# Changing a minibinder for BtuD, one side chain at a time

The surface this binder covers is a patch of helices and loops where hydrophobic side chains lie among polar and charged ones, many of them acidic. It belongs to BtuD, the cobalamin import ATP-binding protein, from Methanomicrobia. Every structure and outcome here is a computational prediction, and none comes from an assay.

Target sequence: MVNLEINDVSFSYPGADILHNITFSIGPGEMTGLIGPNGSGKSTLIKCIDTILKPKGSILLSGKDILTMPRVDLAKSIGLVPQHGTSAMDSTVFETVLMGRRPHAAWRISEEDINKVAHALERLGIGDMAMRDFSSLSGGQKQMVLLARAICQEPEVLLLDEPTSALDIRHQLEVLEIVNHLVKERNMSAIIALHDLNLGARYTDSMVMLRQGVIFSAGSPVDLYTPEMIEEVYGVKAEIISVLGKPHVVPIRPVEYGHFRPDDFKAEVSMEIPA

Starting binder: MSRRARQFLRFLAEMRLAFRHSPARPEFRELEAEFIRVLDAGGPGADERLFELAFEMLRLLVRANR

The two are predicted to dock like this:
Amino acid sequence: MVNLEINDVSFSYPGADILHNITFSIGPGEMTGLIGPNGSGKSTLIKCIDTILKPKGSILLSGKDILTMPRVDLAKSIGLVPQHGTSAMDSTVFETVLMGRRPHAAWRISEEDINKVAHALERLGIGDMAMRDFSSLSGGQKQMVLLARAICQEPEVLLLDEPTSALDIRHQLEVLEIVNHLVKERNMSAIIALHDLNLGARYTDSMVMLRQGVIFSAGSPVDLYTPEMIEEVYGVKAEIISVLGKPHVVPIRPVEYGHFRPDDFKAEVSMEIPA
Amino acid sequence: MSRRARQFLRFLAEMRLAFRHSPARPEFRELEAEFIRVLDAGGPGADERLFELAFEMLRLLVRANR
């Protein structure tokens, strides 16, 4: 099973340092949330792990440096669900998902590859659109297809780059429930970049909070989510309540820095919902 | 032949491969016959009917391979 190790990973574009000495690891069957404000480096880190960007430091997959792995082995091992996916022009949904089998195909697709595509479509409830053009789908439908492609690939590590950002609440929950179940069922390692702190608390086992390209803190959602952390990282006054045994962030108001004057606020709102 | 028709024929070829050794092959052949009939006839609503038949084939495939 998979042990993904990120060791002292740094990355810069010309004129802009983006990631600074990122170190953490993910065990098998573990879904780790990657959270933080816009510009904190979440997508850049995912791109480094997917080898789209080439960082300093090392990234080890079961002890093997992913930058030195044969490309065919890497393609079998790491799956990506991007925020905005594309497919070949004129590709159907079925054909788009079938591309997830490409790393496993010797020279042509097999009965097994087709069966796995059918199973992935069924698992996600999108078999009824199999023959529709991918380009004609809504954003939410496109995300479900891209998730099916990644499922069909059967990777050891799944990377999800803001997979719920274009979805309504029903589809957000569906995607997260499917991924969480898959991670446990297949004993995979998964990293999911999320903007929504509450979805992160509900669906991840551990979290890495990025701020300005460094790990600000890391741990379980219960340990990580405090009003002090939310204020310092997000600039928001918030209360933390318990929902379904998980912390839930209730944002109250933006924090003003600099010239603090207590009487600038008309009233303090303090609400605590019983557990 | 239209782009859409080529897509449907490619899909059918994939399904034929998938059902080659399947115990559900007789049931698939009924779906295949209707698929070909609708594809050949064309006309209003043909694409939507073909979408439905493709979905039925995929469900049959999953059920047959559980």

The 66-residue binder meets the target with its first and third helices. Each round makes one change to the running best, and only a change that comes out ahead is kept.

## Round 1: L to E at position 58

Q: What does an acid do in place of this helix 3 leucine?

A: It comes out far behind in the prediction. L58 rests against the target's F94 and A118, whereas the variant has no reliably modelled binding position. Burying a charge against these nonpolar residues is probably too costly.

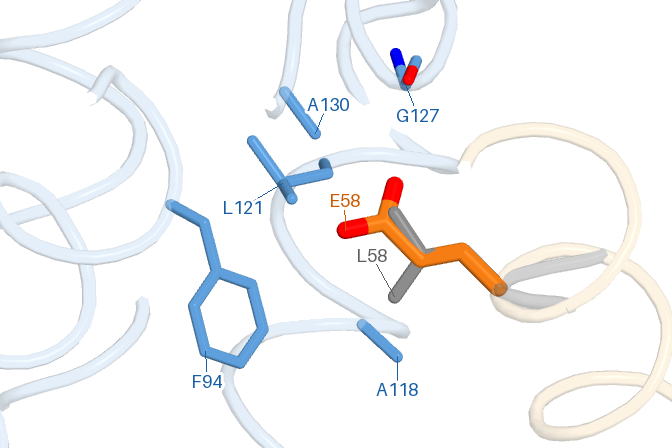
L to E at position 58, overlaid on the earlier pose near target F94 and A118, with the old side chain gray, the new orange and target residues blue. Only one of the repeated predictions is pictured each time, with dashes for its possible hydrogen bonds; the text goes by what most predictions agree on, which may be fewer bonds.

## Round 2: R to H at position 10

Q: How does histidine compare with this helix 1 arginine?

A: The two finish about level. The salt bridge to target E95 dwindles to a glancing contact, and binder Q7 loses its hydrogen bond to target D133. Neither link appears essential.

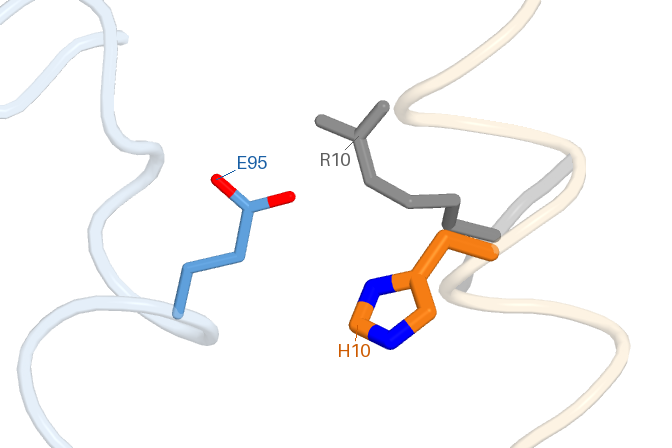
R to H at position 10, beside target E95.

## Round 3: E to H at position 14

Q: What if histidine replaces a glutamate on the same helix?

A: The prediction puts it far ahead, making this the running best. H14 keeps the glutamate's contacts with target F94 and I114 and adds L98. A largely uncharged ring probably suits this hydrophobic cluster better than an acid.

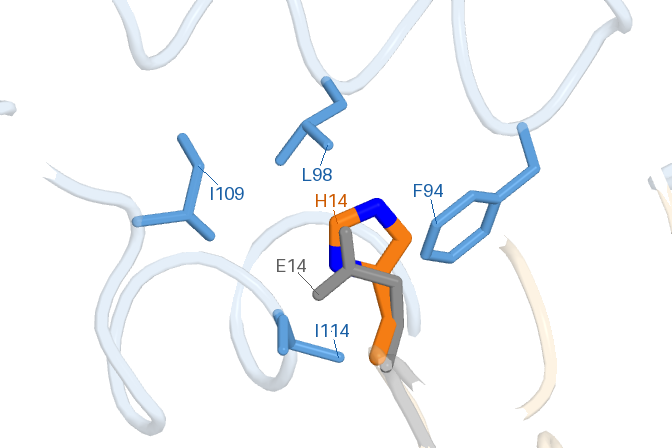
E to H at position 14, among target F94, L98, I109 and I114.

## Round 4: F to V at position 11

Q: How does valine fare in place of this helix 1 ring?

A: It falls far behind. Both residues touch target F94 and M131, but surrounding contacts shift, and binder L17 leaves target I114. Valine probably fills the space less well, and it is also a poorer helix former.

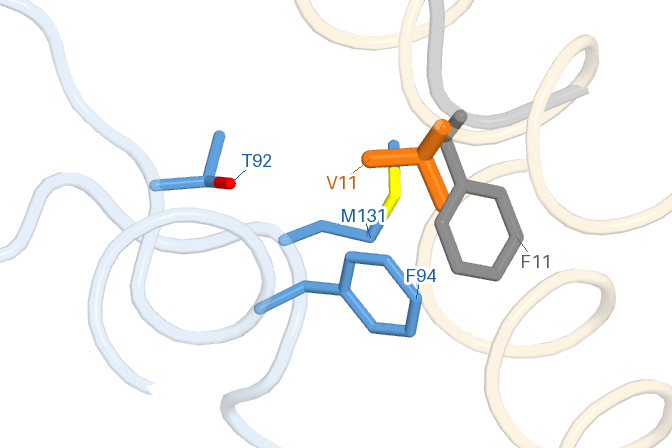
F to V at position 11, near target T92, F94 and M131.

## Round 5: A to Y at position 18

Q: What happens when an alanine late in helix 1 becomes tyrosine?

A: The variant comes out behind. Alanine touches only target I114, while tyrosine also reaches E111 and N115. However, binder H21 loses its hydrogen bond to E111 and binder L61 leaves I114, suggesting that the ring crowds its neighbours.

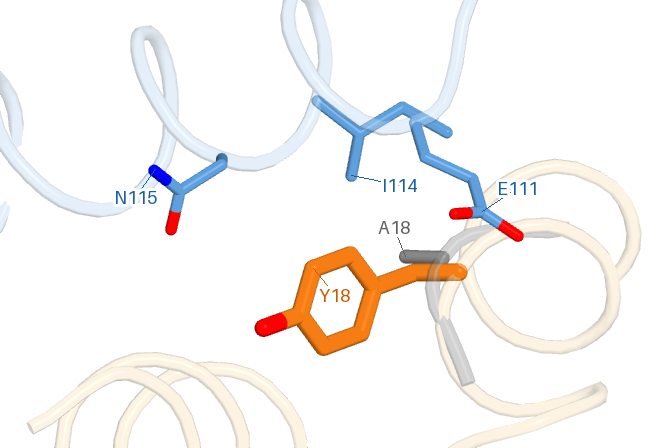
A to Y at position 18, near target E111, I114 and N115.

## Round 6: R to Q at position 66

Q: Does it matter if the binder ends in glutamine?

A: The prediction hardly moves. Arginine pairs with target E122, and glutamine finds no lasting partner. A salt bridge at a presumably mobile chain end may be worth little.

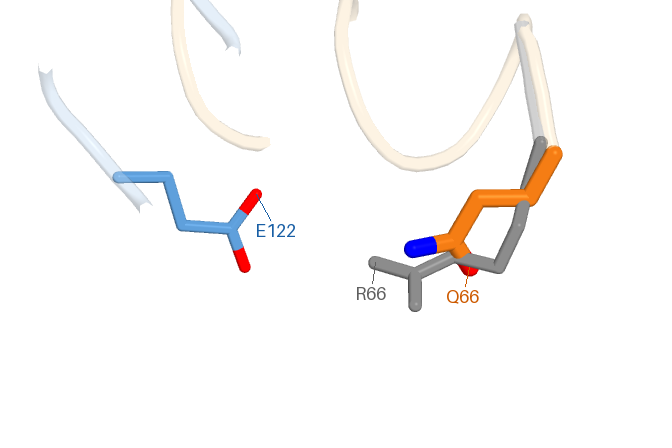
R to Q at position 66, beside target E122.

## Round 7: F to Y at position 55

Q: What does adding a hydroxyl to this helix 3 ring do?

A: The result is roughly a tie. Either ring lies against target G127 and D128, a stretch of loop that seems indifferent to the extra polar group.

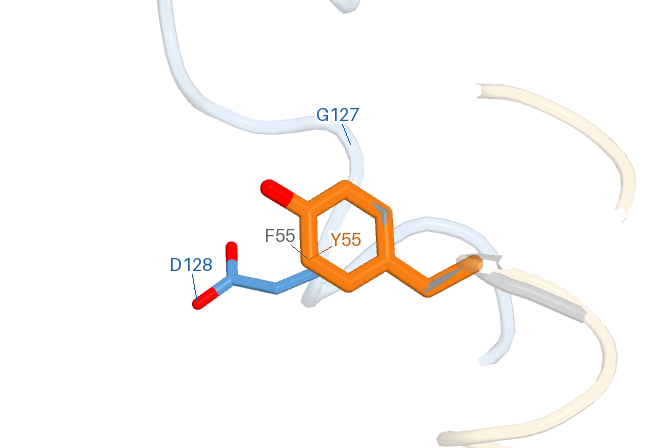
F to Y at position 55, beside target G127 and D128.

## Round 8: L to W at position 61

Q: How does tryptophan do farther along helix 3?

A: It lands behind the running best. Leucine contacts target I114, N115 and A118. Tryptophan gives up the two nonpolar partners, touches E111 and hydrogen-bonds to N115, while binder H21 and N65 lose their hydrogen bonds. The larger side chain seems to fit less snugly.

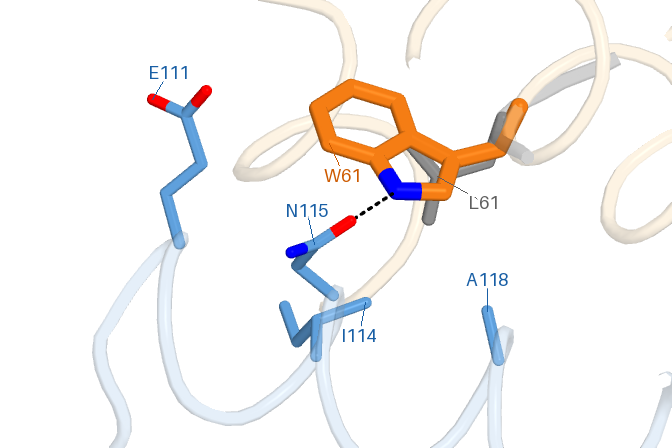
L to W at position 61, near target E111, I114, N115 and A118.

## Round 9: L to R at position 17

Q: What comes of giving this helix 1 position a positive charge?

A: It comes out about even. Leucine lies against target S110, E111 and I114. Arginine instead hydrogen-bonds to the backbone of target I109 but approaches the target's positive R108, so gains and costs may cancel.

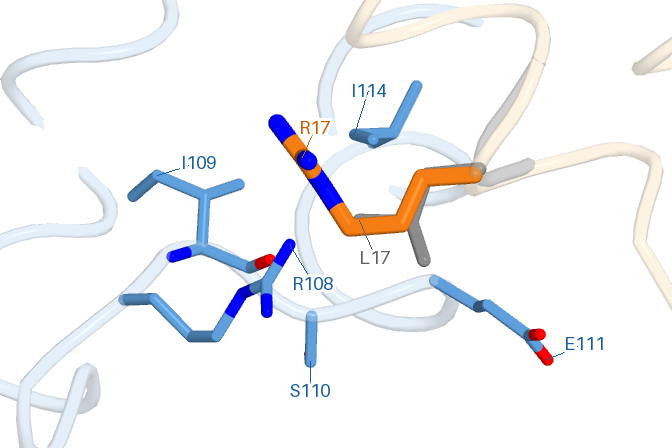
L to R at position 17, near target R108, I109, S110, E111 and I114.

## Round 10: R to P at position 4

Q: What about proline near the start of helix 1?

A: Proline comes out behind in the prediction. Arginine's salt bridge to target D133 and hydrogen bond to the target's M131 backbone disappear, as does binder Q7's bond to D133. Proline can also distort a helix, so lost contacts may not be the whole cause.

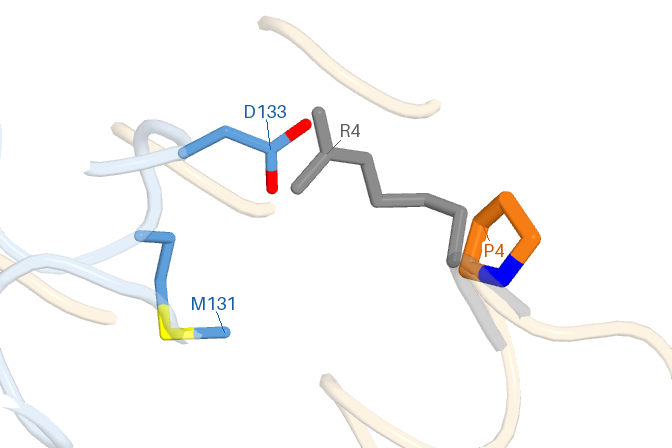
R to P at position 4, near target M131 and D133.

## Round 11: A to L at position 18

Q: How does leucine fare where tyrosine was tried?

A: It ends up far behind. Alanine sits against target I114, but with leucine no dependable arrangement of the complex emerges. Both replacements suggest limited room, although size alone does not explain why leucine does worse than tyrosine.

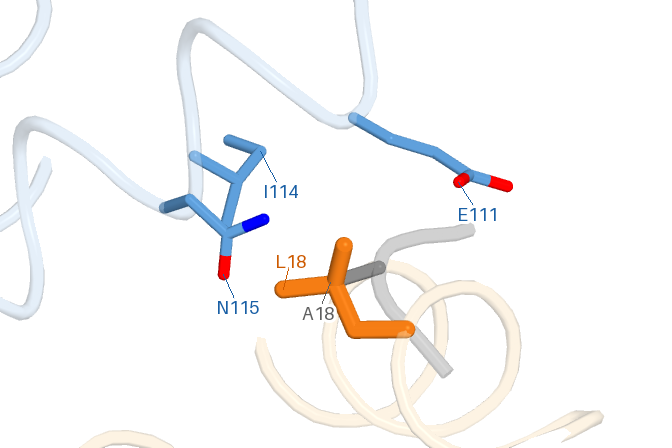
A to L at position 18, near target E111, I114 and N115.

## Round 12: Q to K at position 7

Q: What does lysine do in place of this helix 1 glutamine?

A: The prediction is essentially unchanged. Lysine still touches target T92 and trades hydrogen bonds to target D133 and the D90 backbone for a salt bridge with D133. Binder R3 and R4 lose their own bridges to D133, so that acid may simply be switching partners.

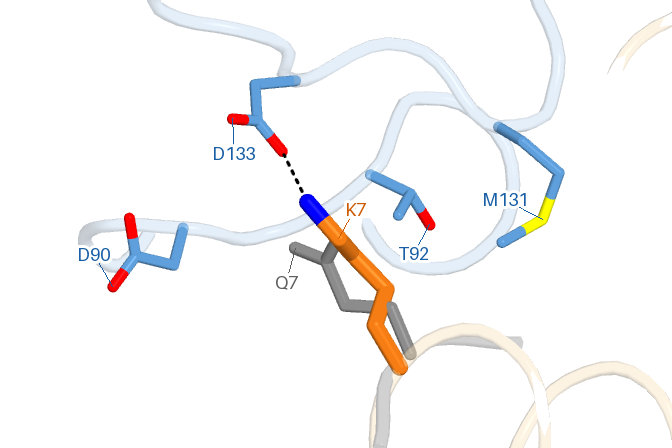
Q to K at position 7, near target D90, T92, M131 and D133.

## Round 13: M to D at position 15

Q: What if this helix 1 methionine becomes aspartate?

A: The design drops far behind. Methionine leans on target F94, and the aspartate variant cannot be placed on the target with confidence. A short, charged side chain is probably a poor match for that ring and may weaken the helix too.

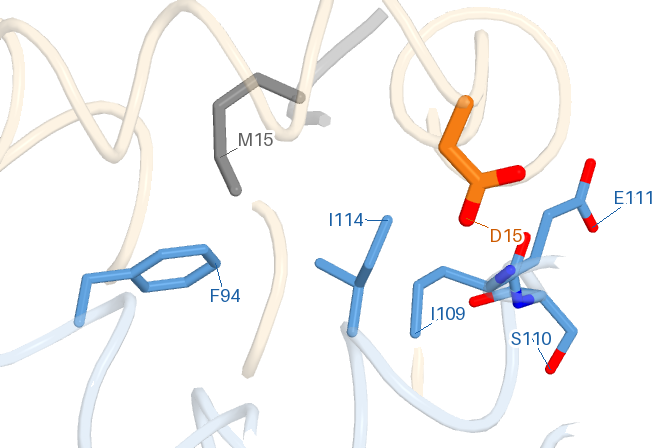
M to D at position 15, overlaid on the earlier pose near target F94, I109 and I114.

## Round 14: F to Y at position 51

Q: How does tyrosine compare at this other helix 3 phenylalanine?

A: Neither version pulls ahead. Both rings contact target M131 and R132, and the hydroxyl adds no new partner.

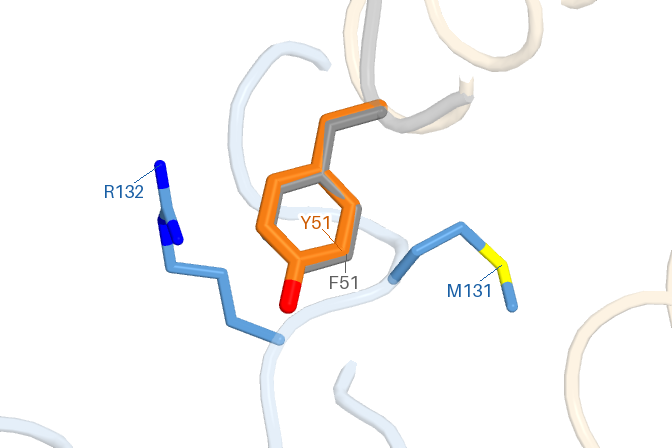
F to Y at position 51, beside target M131 and R132.

## Round 15: N to T at position 65

Q: What does threonine do at the end of helix 3?

A: It comes out ahead in the prediction and joins H14 in the running best. Asparagine hydrogen-bonds to target N115, whereas threonine rests against N115 and hydrogen-bonds to target H119. Having both a methyl and a hydroxyl may let it serve the two neighbours.

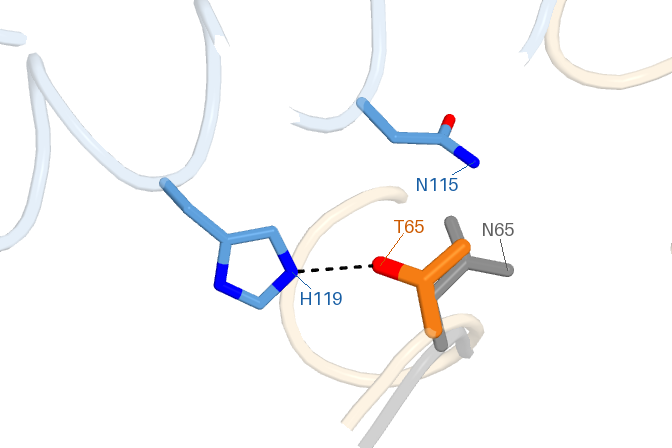
N to T at position 65, beside target N115 and H119.

## Round 16: A to L at position 54

Q: What happens when this helix 3 alanine grows into leucine?

A: The prediction leaves it far behind. Alanine only grazes target M131 and leucine makes fuller contact, but binder R4 loses its bridge to target D133 and binder L61 leaves target I114. The added bulk may push the helices out of position.

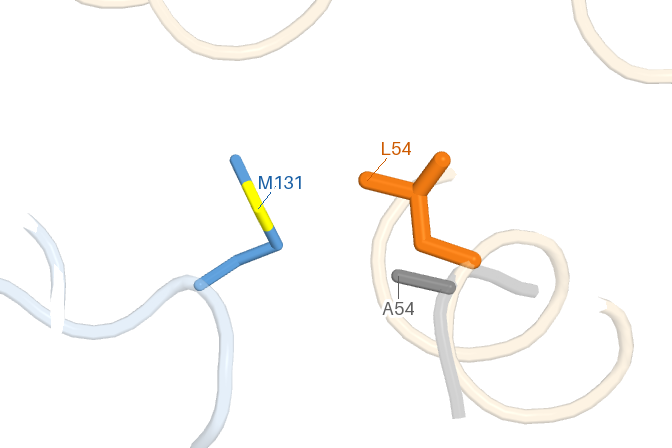
A to L at position 54, beside target M131.

## Round 17: F to M at position 35

Q: Does swapping a helix 2 phenylalanine for methionine matter?

A: Yes, it comes out ahead and becomes the running best. Neither residue keeps contact with the target, and binder R4's bridge to target D133 is lost, so the contacts do not explain the gain.

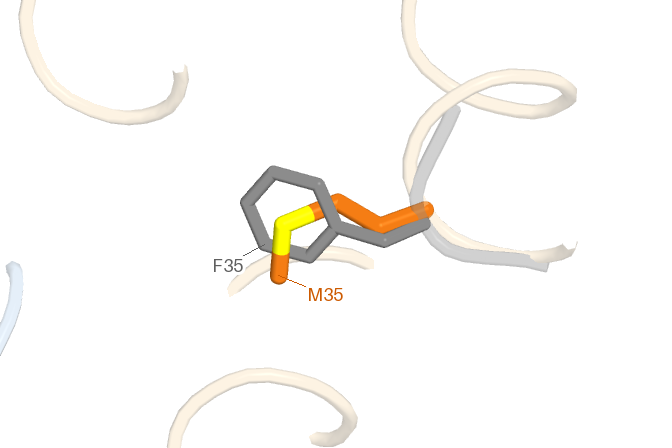
F to M at position 35, with no target residue close enough to draw.

## The final design: H14, M35 and T65

The overall best combines E to H at position 14, F to M at position 35 and N to T at position 65. It comes out far ahead of the start in the prediction, with a confidently modelled interface.

Final binder: MSRRARQFLRFLAHMRLAFRHSPARPEFRELEAEMIRVLDAGGPGADERLFELAFEMLRLLVRATR

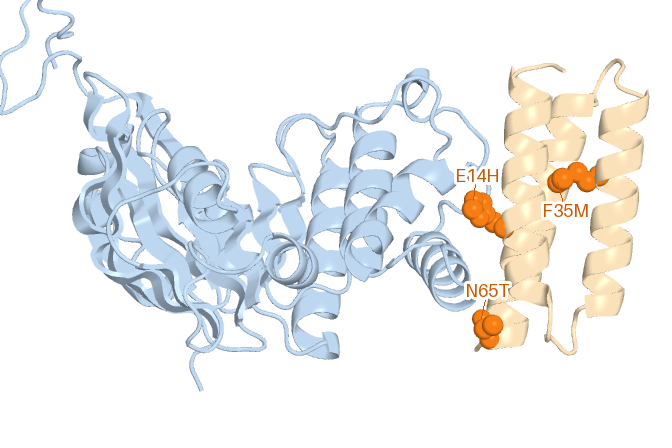
The final complex, with the target pale blue, the binder pale orange and the side chains that differ from the start as orange spheres.

## What this target wants from a binder

The predictions favor hydrophobic cover around target F94: a large ring at binder position 11, nonpolar side chains at 15 and 58, and histidine over glutamate at 14. Along the target helix bearing I114, N115 and H119, they prefer leucine to tryptophan at binder position 61 and threonine to asparagine at 65. Away from the interface, they favor methionine at 35.

Binder positions 51 and 55 accept phenylalanine or tyrosine, and 7, 10, 17 and 66 tolerate the replacements tried. The changes to avoid, as modelled, are acids facing target F94, valine at binder position 11, proline at 4 and extra bulk at 18 or 54, where alanine fares best.